Substitutions in an antibody Fv designed against a T9SS type A sorting domain-containing protein

The target was a T9SS type A sorting domain-containing protein from a candidate division TA06 bacterium.

Target sequence: MGQNAPNPFKQLTTINYQLPQAGQVSLKIYNIAGQAVRTLVDEDKKVGSYEVVWDGKDESGQAVATGVYLYQIKAGKQGDIKKMIMLK

Starting Fv, numbered sequentially along each chain: VH: QVQLQQSGAELVRPGTSVKISCKASGYPLGKLLIGWVKQRPGHGLEWIGDIMALLGFINYNEKFKGKATLTADTSSSTAYMQLSSLTSEDSAVYFCATSFGGTTYWGQGTTLTVSS VL: DIQMTQSSSSFSVSLGDRTTITCKASEDVYNLLAWFQQKPGNAPRLLISGGNKLATGVPSRFSGSGSGKDYTLSITSLQTEDVATYYCQQVAGNTVTFGGGTKLEIK

Predicted structure:
Amino acid sequence: MGQNAPNPFKQLTTINYQLPQAGQVSLKIYNIAGQAVRTLVDEDKKVGSYEVVWDGKDESGQAVATGVYLYQIKAGKQGDIKKMIMLK
Amino acid sequence: QVQLQQSGAELVRPGTSVKISCKASGYPLGKLLIGWVKQRPGHGLEWIGDIMALLGFINYNEKFKGKATLTADTSSSTAYMQLSSLTSEDSAVYFCATSFGGTTYWGQGTTLTVSS
Amino acid sequence: DIQMTQSSSSFSVSLGDRTTITCKASEDVYNLLAWFQQKPGNAPRLLISGGNKLATGVPSRFSGSGSGKDYTLSITSLQTEDVATYYCQQVAGNTVTFGGGTKLEIK
Repeated sequence: MGQNAPNPFKQLTTINYQLPQAGQVSLKIYNIAGQAVRTLVDEDKKVGSYEVVWDGKDESGQAVATGVYLYQIKAGKQGDIKKMIMLK
Repeated sequence: QVQLQQSGAELVRPGTSVKISCKASGYPLGKLLIGWVKQRPGHGLEWIGDIMALLGFINYNEKFKGKATLTADTSSSTAYMQLSSLTSEDSAVYFCATSFGGTTYWGQGTTLTVSS
Repeated sequence: DIQMTQSSSSFSVSLGDRTTITCKASEDVYNLLAWFQQKPGNAPRLLISGGNKLATGVPSRFSGSGSGKDYTLSITSLQTEDVATYYCQQVAGNTVTFGGGTKLEIK
């Protein structure tokens, strides 16, 4: 999974990831209190390369606060986690 | 309210290792982003790295890779920092800290003295 | 890494005066900047977060301002308990960094 771009971001950011084998993929955004604020991917996907966009909004459609967020992908036994900066 | 309690002062010889603990209360340790900070007299504050055990997130200052190893034991609500191959440059006060609820909580500090 | 520079290592200031402490970042930190107070023998104490947000329990004589690369901590009506070292911190970069500190002393 790549670093989000742009980073920092004000409105939209893109996360790229590769899936080397088909399976369930979960990609979630967390705040620094360990709370999930948004699920971007939660579905079965085929082998391939993917882009997903985050608009800086939580599950209720509200803009999240300016600050540090963590994004984590899980695909089978594999996972990755990175830090991003949201600006308003 | 979060509280962080660190292990006591250490006096050790060069070339050894030490493990400093930071016990959290008031919030699940694994959900806290626990940072570690070094302070030597005249050198100010240096960030070593941080850990959020719930997500498996660990991020090191490149300067401290190979020197510091961050771990956590969520069952005991304790974060750890191991410092290896100790030299006199490692003599410092070490703090754990976490930002939570609009403020920053700090451990009381652990003094490490590396002396021959 | 984002370098944080506090140009003055120490000040001598009279009681009751206003003083400012500056912090300059090597690149934009987008107000992801904090100010800490530290007295000898103690852990740091958060004063300001987000560039200008006063932390709970901190006297209103402390304030933060600035944007981009340039940030300021202001202390009005200086008190004896304000004798301490002050550090800025940025969390915008992948590596968290602190300024070198500014020691505030009474004349």

Every structure and outcome described here came from prediction, and no binding was measured.

The first mutant combined H:L55M and L:G93E (H: and L: mark the heavy and light chains, and target residues have no prefix), and by the score it was far inferior to the starting design. H:Leu55, in CDR-H2, had packed against Tyr30, Leu70 and Ile81 while its backbone hydrogen-bonded to Gln72. L:Gly93, in CDR-L3, had made a backbone hydrogen bond to Lys83. The mutant could not be placed reliably on the target. A flexible methionine may have fitted the strand surface less well, or the light-chain loop may have needed the backbone freedom of glycine. The starting design remained the template, the best design so far and the parent of the next mutant.

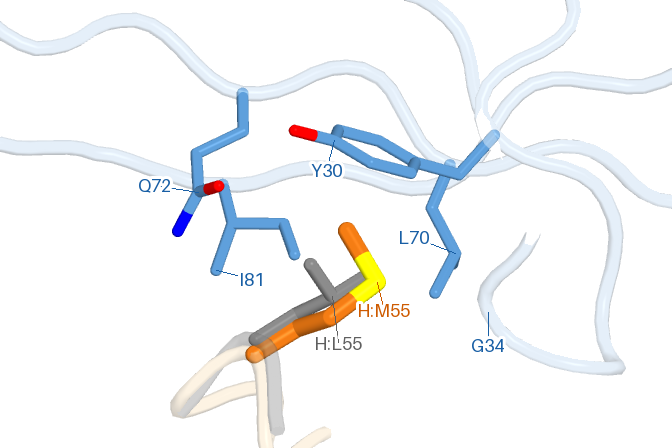
H:L55M near Tyr30, Gly34, Leu70, Gln72 and Ile81, with the old side chain gray, the new one orange and target residues blue. Only one of the repeated predictions is pictured each time, with dashes for its possible hydrogen bonds; the text follows the consensus of the predictions, so the two can differ.

H:F57Y with L:A92T was superior by the score and became the template. The CDR-H2 tyrosine lay against Leu70, Ile81 and Lys83, just as the phenylalanine had. In CDR-L3, threonine kept the alanine's glancing contact with Ile85 and also reached the edge of Pro8. Elsewhere, H:Tyr27 gained packing against Ala33, and H:Lys31 against Gly34. Each substitution added a hydroxyl while preserving existing contacts, and together they may have seated the Fv a little differently, though their contributions could not be separated.

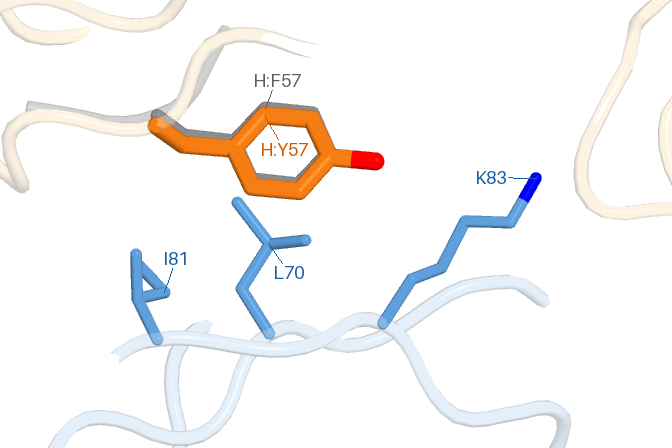
H:F57Y beside Leu70, Ile81 and Lys83 of the target.

The pair H:F100Y and L:N94D scored about level with the template and was not kept. Either ring at H:100, in CDR-H3, rested on Ala33, so the added hydroxyl seemed to find little to do. Aspartate at L:94 might have been expected to pair with Lys83, but like the asparagine it only brushed that residue.

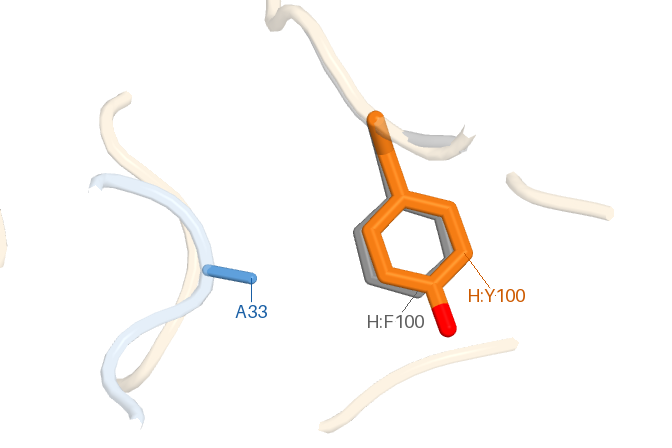
H:F100Y next to the target's Ala33.

On its own, H:Y27P gave a mutant inferior by the score, and it was dropped. H:Tyr27, in CDR-H1, had packed against Ala33 and hydrogen-bonded to its backbone, whereas proline made no lasting contact. Nearby, H:Lys31 lost both its packing on Gly34 and its main-chain hydrogen bond to that residue. Proline has neither the reach nor the hydroxyl of tyrosine, and its constrained backbone may also have shifted the rest of the loop.

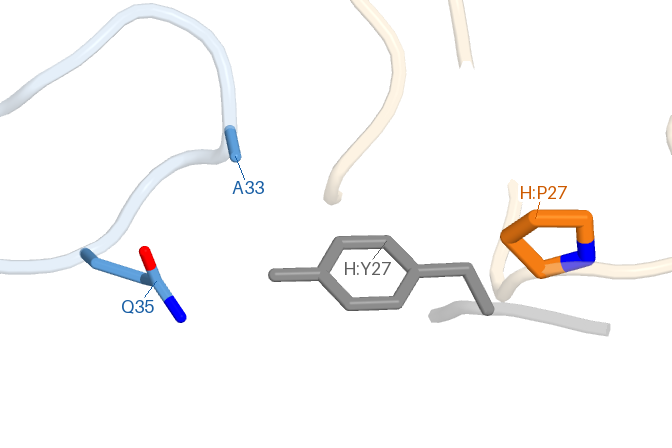
H:Y27P with target residues Ala33 and Gln35.

H:S99E, also made alone, was superior by the score and was carried forward. The serine in CDR-H3 had only grazed Ile32, while glutamate packed against it. A charged residue is not an obvious partner for isoleucine, but glutamate has two methylene groups that can lie along a nonpolar surface while the carboxylate stays hydrated. That extra reach was a plausible source of the gain, and no salt bridge to the target appeared.

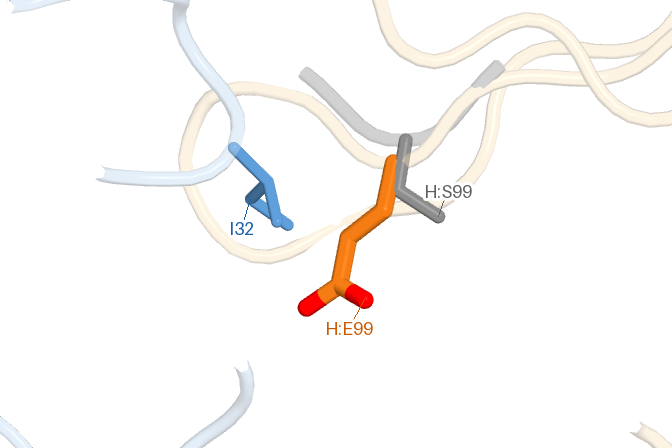
H:S99E alongside Ile32 of the target.

Next came H:E99L with L:L32F, which by the score was far inferior to the template and was discarded. H:Glu99 had packed on Ile32, and L:Leu32, in CDR-L1, on Ile85. Both replacements were hydrophobic and looked suited to those partners, yet the prediction settled on no convincing complex. Leucine's branch may have been awkward at H:99, or the ring too bulky at L:32, and this mutant alone could not say which.

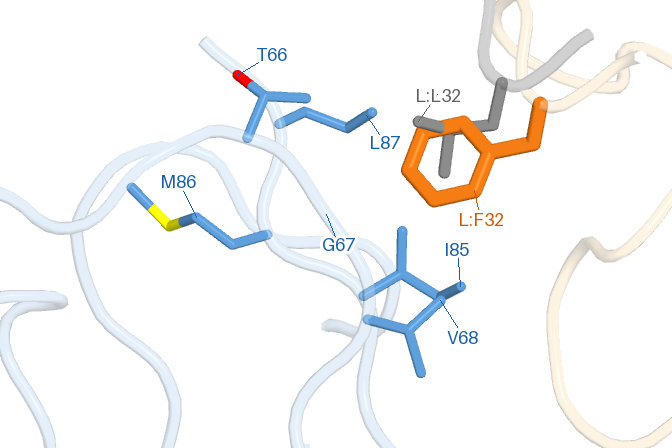
L:L32F among target residues Thr66, Gly67, Val68, Ile85, Met86 and Leu87.

Combining H:K31R with the reversion H:Y57F proved inferior by the score, so the template stood. Arginine kept the lysine's packing and main-chain hydrogen bond with Gly34 and added another hydrogen bond to that residue's backbone. Phenylalanine still covered Leu70 and Ile81. The loss appeared in the light chain, where the backbone of L:Val91 no longer hydrogen-bonded to Lys83. An extra hydrogen bond at one substituted site was evidently no guarantee of a better interface overall.

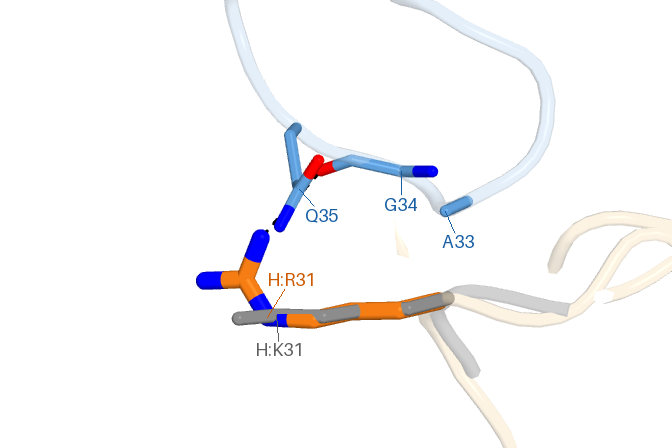
H:K31R beside the target's Ala33, Gly34 and Gln35.

The mutant carrying H:L55I and L:A55G was superior by the score, and both substitutions entered the template. Isoleucine retained the leucine's contacts with Tyr30, Leu70 and Ile81 and the backbone hydrogen bond to Gln72, and it now packed against Gln72 as well. Moving the branch closer to the backbone may have improved the fit to these strands. L:55, in CDR-L2, had no persistent target contact as alanine or glycine. That made the isoleucine the likelier contributor, although an indirect effect of the glycine remained possible.

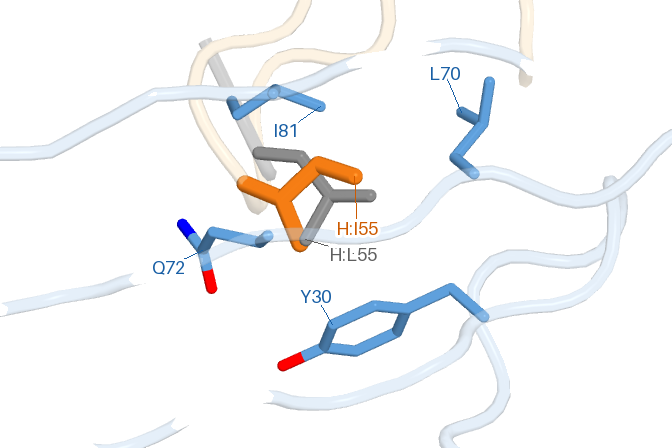
H:L55I against Tyr30, Leu70, Gln72 and Ile81 of the target.

H:E99R and L:V96K together were far inferior by the score and were not adopted. Arginine still packed on Ile32, but lysine at L:96, in CDR-L3, lost the valine's slight contact with Lys83. H:Leu33 moved against Ile32, while packing was lost between H:Tyr27 and Ala33, H:Leu54 and Gly34, and L:Val91 and Val68. Such scattered changes suggested that the whole Fv had shifted. Both new side chains were long and positively charged, so crowding or repulsion from Lys83 could have contributed.

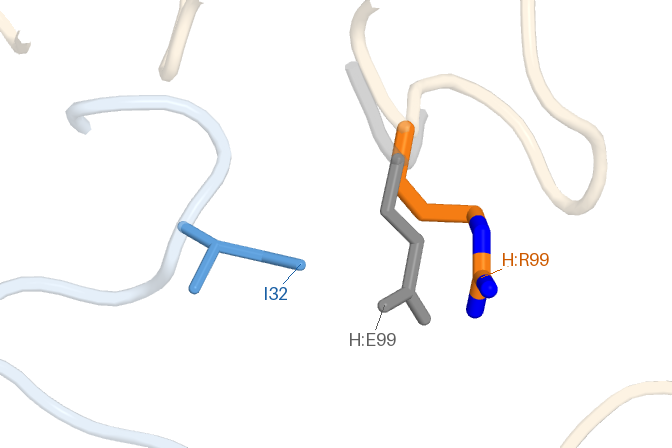
H:E99R next to the target's Ile32.

With H:Y27D and H:Y57G, the design was far inferior by the score, and the template was again retained. H:Tyr27 had held Ala33 by packing and a hydrogen bond, and H:Tyr57 had covered Leu70 and Ile81. No dependable docking arrangement emerged without them. Neither a short carboxylate nor glycine can replace the surface of a ring, so two separate supports had probably gone at once.

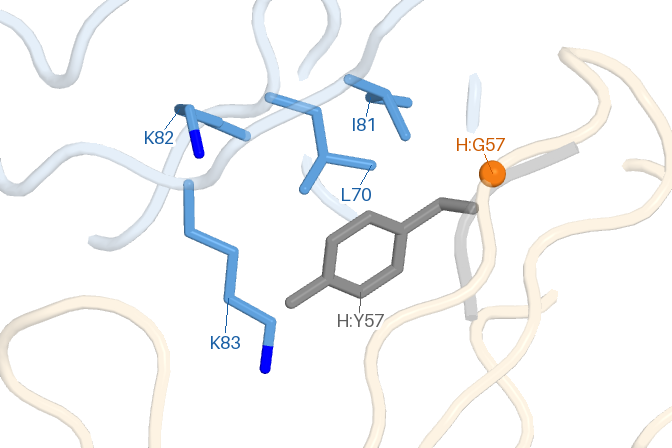
H:Y57G near target residues Leu70, Ile81, Lys82 and Lys83.

The single substitution H:L33N was far inferior by the score and was rejected. H:Leu33, in CDR-H1, had made only marginal contact with Ile32, yet the asparagine mutant had no well-defined position on the target. So small a contact did not explain so large an effect. The leucine may have supported the neighboring loops or sheltered Ile32 from water, roles that a polar amide would fill poorly.

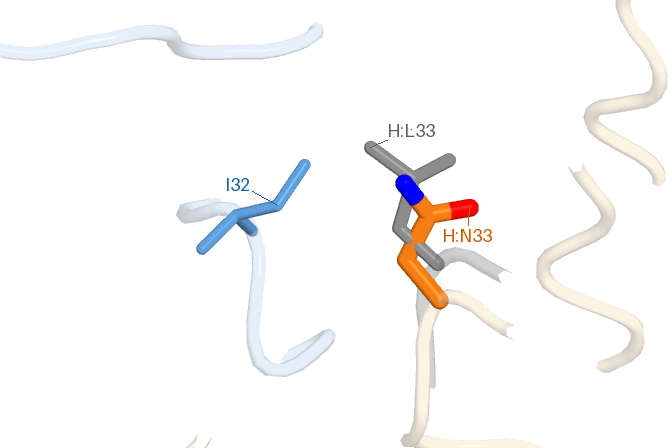
H:L33N beside Ile32 of the target.

Pairing H:L33T with L:Y30F gave a mutant far inferior by the score, which was also set aside. Threonine gained a hydrogen bond to the backbone of Ile32, but H:Met52 lost its packing on Ile32 and Leu70, and L:Val91 its packing on Val68. Phenylalanine at L:30, in CDR-L1, kept the tyrosine's contacts with Pro8 and Leu87. Taken with the asparagine result, this pointed to a need for a larger nonpolar residue at H:33, though a cost from the missing L:30 hydroxyl was not excluded.

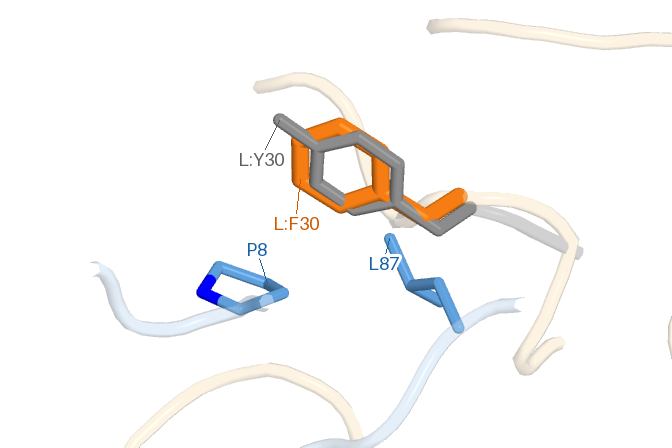
L:Y30F with the target's Pro8 and Leu87.

L:T92I with L:N94K left the score essentially unchanged, and neither was carried forward. Isoleucine packed against Pro8 and Ile85, which threonine had only skimmed along with Lys83. Meanwhile L:Leu32 traded its contact with Ile85 for one with Thr66, so the packing seemed to have been redistributed more than improved. L:Lys94 stayed at the fringe of Lys83. Since mutants with either charge at L:94 had scored about level, charge there appeared to matter little.

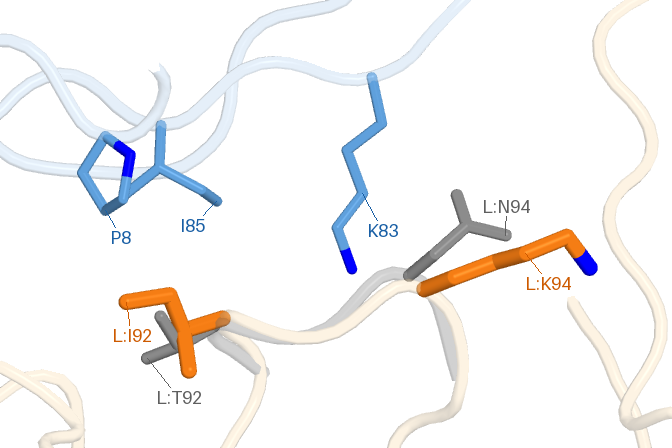
L:T92I and L:N94K near Pro8, Lys83 and Ile85 of the target.

Made alone, H:Y57R was far inferior by the score, and the tyrosine stayed. Arginine touched the same Leu70 and Ile81, so the contact partners did not account for the drop. A flexible, charged side chain probably covered this hydrophobic patch less well than a flat ring, and it may also have been repelled by the nearby Lys83.

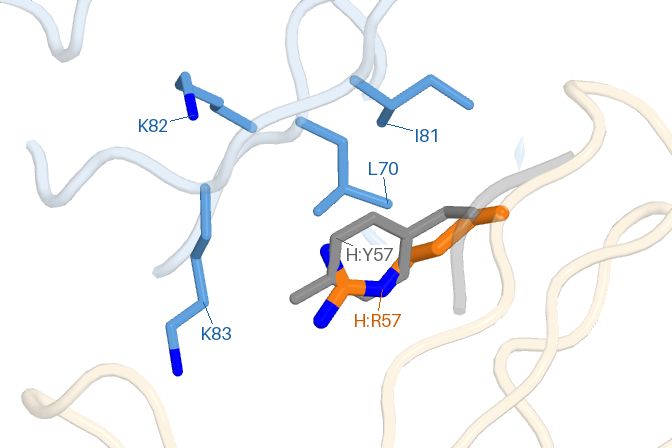
H:Y57R beside the target's Leu70, Ile81, Lys82 and Lys83.

The double reversion H:Y57F and L:T92A was inferior by the score and was not kept. Phenylalanine preserved the packing on Leu70 and Ile81, while alanine lost the light contacts with Pro8 and Lys83 and only grazed Ile85. H:Leu33 gained packing on Ile32, but the backbone hydrogen bond from L:Val91 to Lys83 disappeared. Both mutants that restored H:Phe57 lost this bond, which suggested that the tyrosine hydroxyl helped indirectly to organize the region around Lys83.

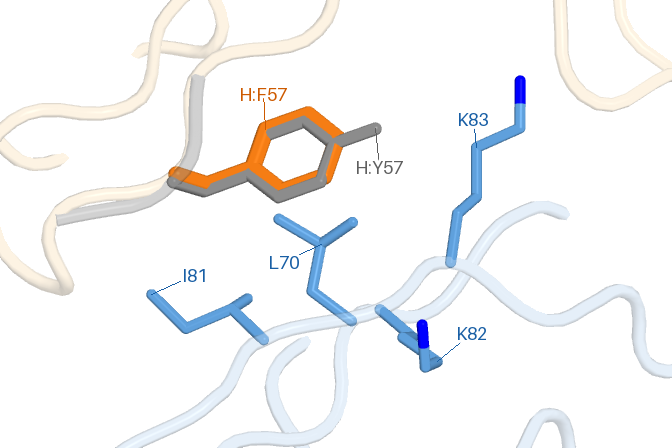
H:Y57F with Leu70, Ile81, Lys82 and Lys83 of the target.

L:L32F combined with L:T92L came out inferior by the score, leaving the template unchanged. Where L:Leu32 had packed only on Ile85, phenylalanine spread across Thr66, Gly67, Val68, Ile85 and Leu87. L:Leu92 packed on Ile85 but lost the threonine's slight contacts with Pro8 and Lys83, and L:Val91 lost Val68. The larger side chains may have crowded the valine away from its partner. Because the ring could be accommodated here, H:E99L became the stronger suspect in the earlier mutant that shared L:L32F, although the backgrounds differed.

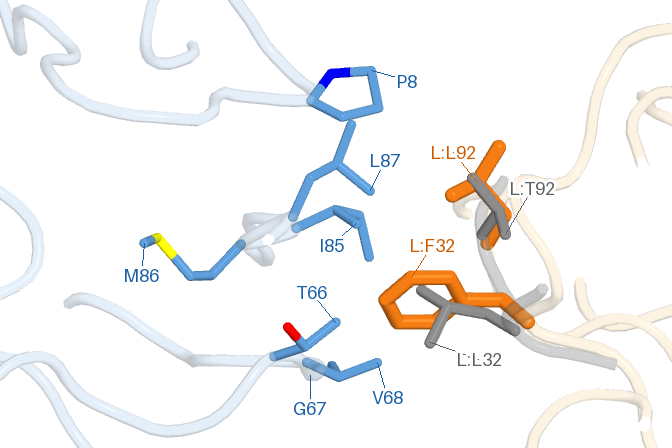
L:L32F and L:T92L among target residues Pro8, Thr66, Gly67, Val68, Ile85, Met86 and Leu87.

The best design overall carried H:L55I, H:F57Y, H:S99E, L:A55G and L:A92T. It was far superior to the starting Fv by the score, and its interface was predicted with confidence.

Final sequence: VH: QVQLQQSGAELVRPGTSVKISCKASGYPLGKLLIGWVKQRPGHGLEWIGDIMALIGYINYNEKFKGKATLTADTSSSTAYMQLSSLTSEDSAVYFCATEFGGTTYWGQGTTLTVSS VL: DIQMTQSSSSFSVSLGDRTTITCKASEDVYNLLAWFQQKPGNAPRLLISGGNKLGTGVPSRFSGSGSGKDYTLSITSLQTEDVATYYCQQVTGNTVTFGGGTKLEIK

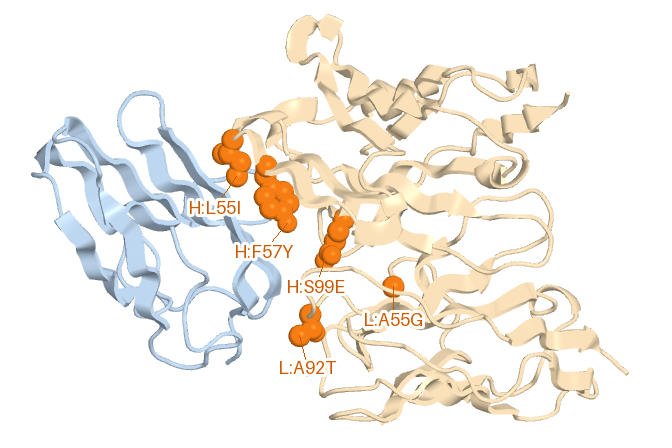
The whole final complex, with the target pale blue, the binder pale orange and the side chains that differ from the start as orange spheres.

The predictions favored a largely hydrophobic interface held in register by backbone hydrogen bonds. On the target's Ile32 to Gly34 loop, they favored tyrosine at H:27 and an aromatic ring at H:100 against Ala33, with H:Lys31 and H:Leu54 on Gly34. Around Ile32 they favored glutamate at H:99 and a nonpolar leucine at H:33, with H:Met52 bridging to Leu70. The strand surface around Leu70 and Ile81 was best matched by a branched aliphatic residue at H:55, preferably isoleucine, and tyrosine at H:57. In the light chain, the favored arrangement placed L:Tyr30 over Pro8 and Leu87, L:Leu32 on Ile85 and L:Val91 on Val68, with the backbones of L:Val91 and L:Gly93 bonded to Lys83. L:92 accepted threonine or isoleucine, and L:94 appeared to tolerate either charge.

The predictions argued against small polar residues at H:33, proline at H:27 and loss of the ring at H:57. With less certainty, since the substitutions came in pairs, they also disfavored leucine or arginine at H:99, methionine at H:55, charges at L:93 or L:96, and extra bulk at L:32. New contacts were not enough to improve a design when established ones were lost elsewhere.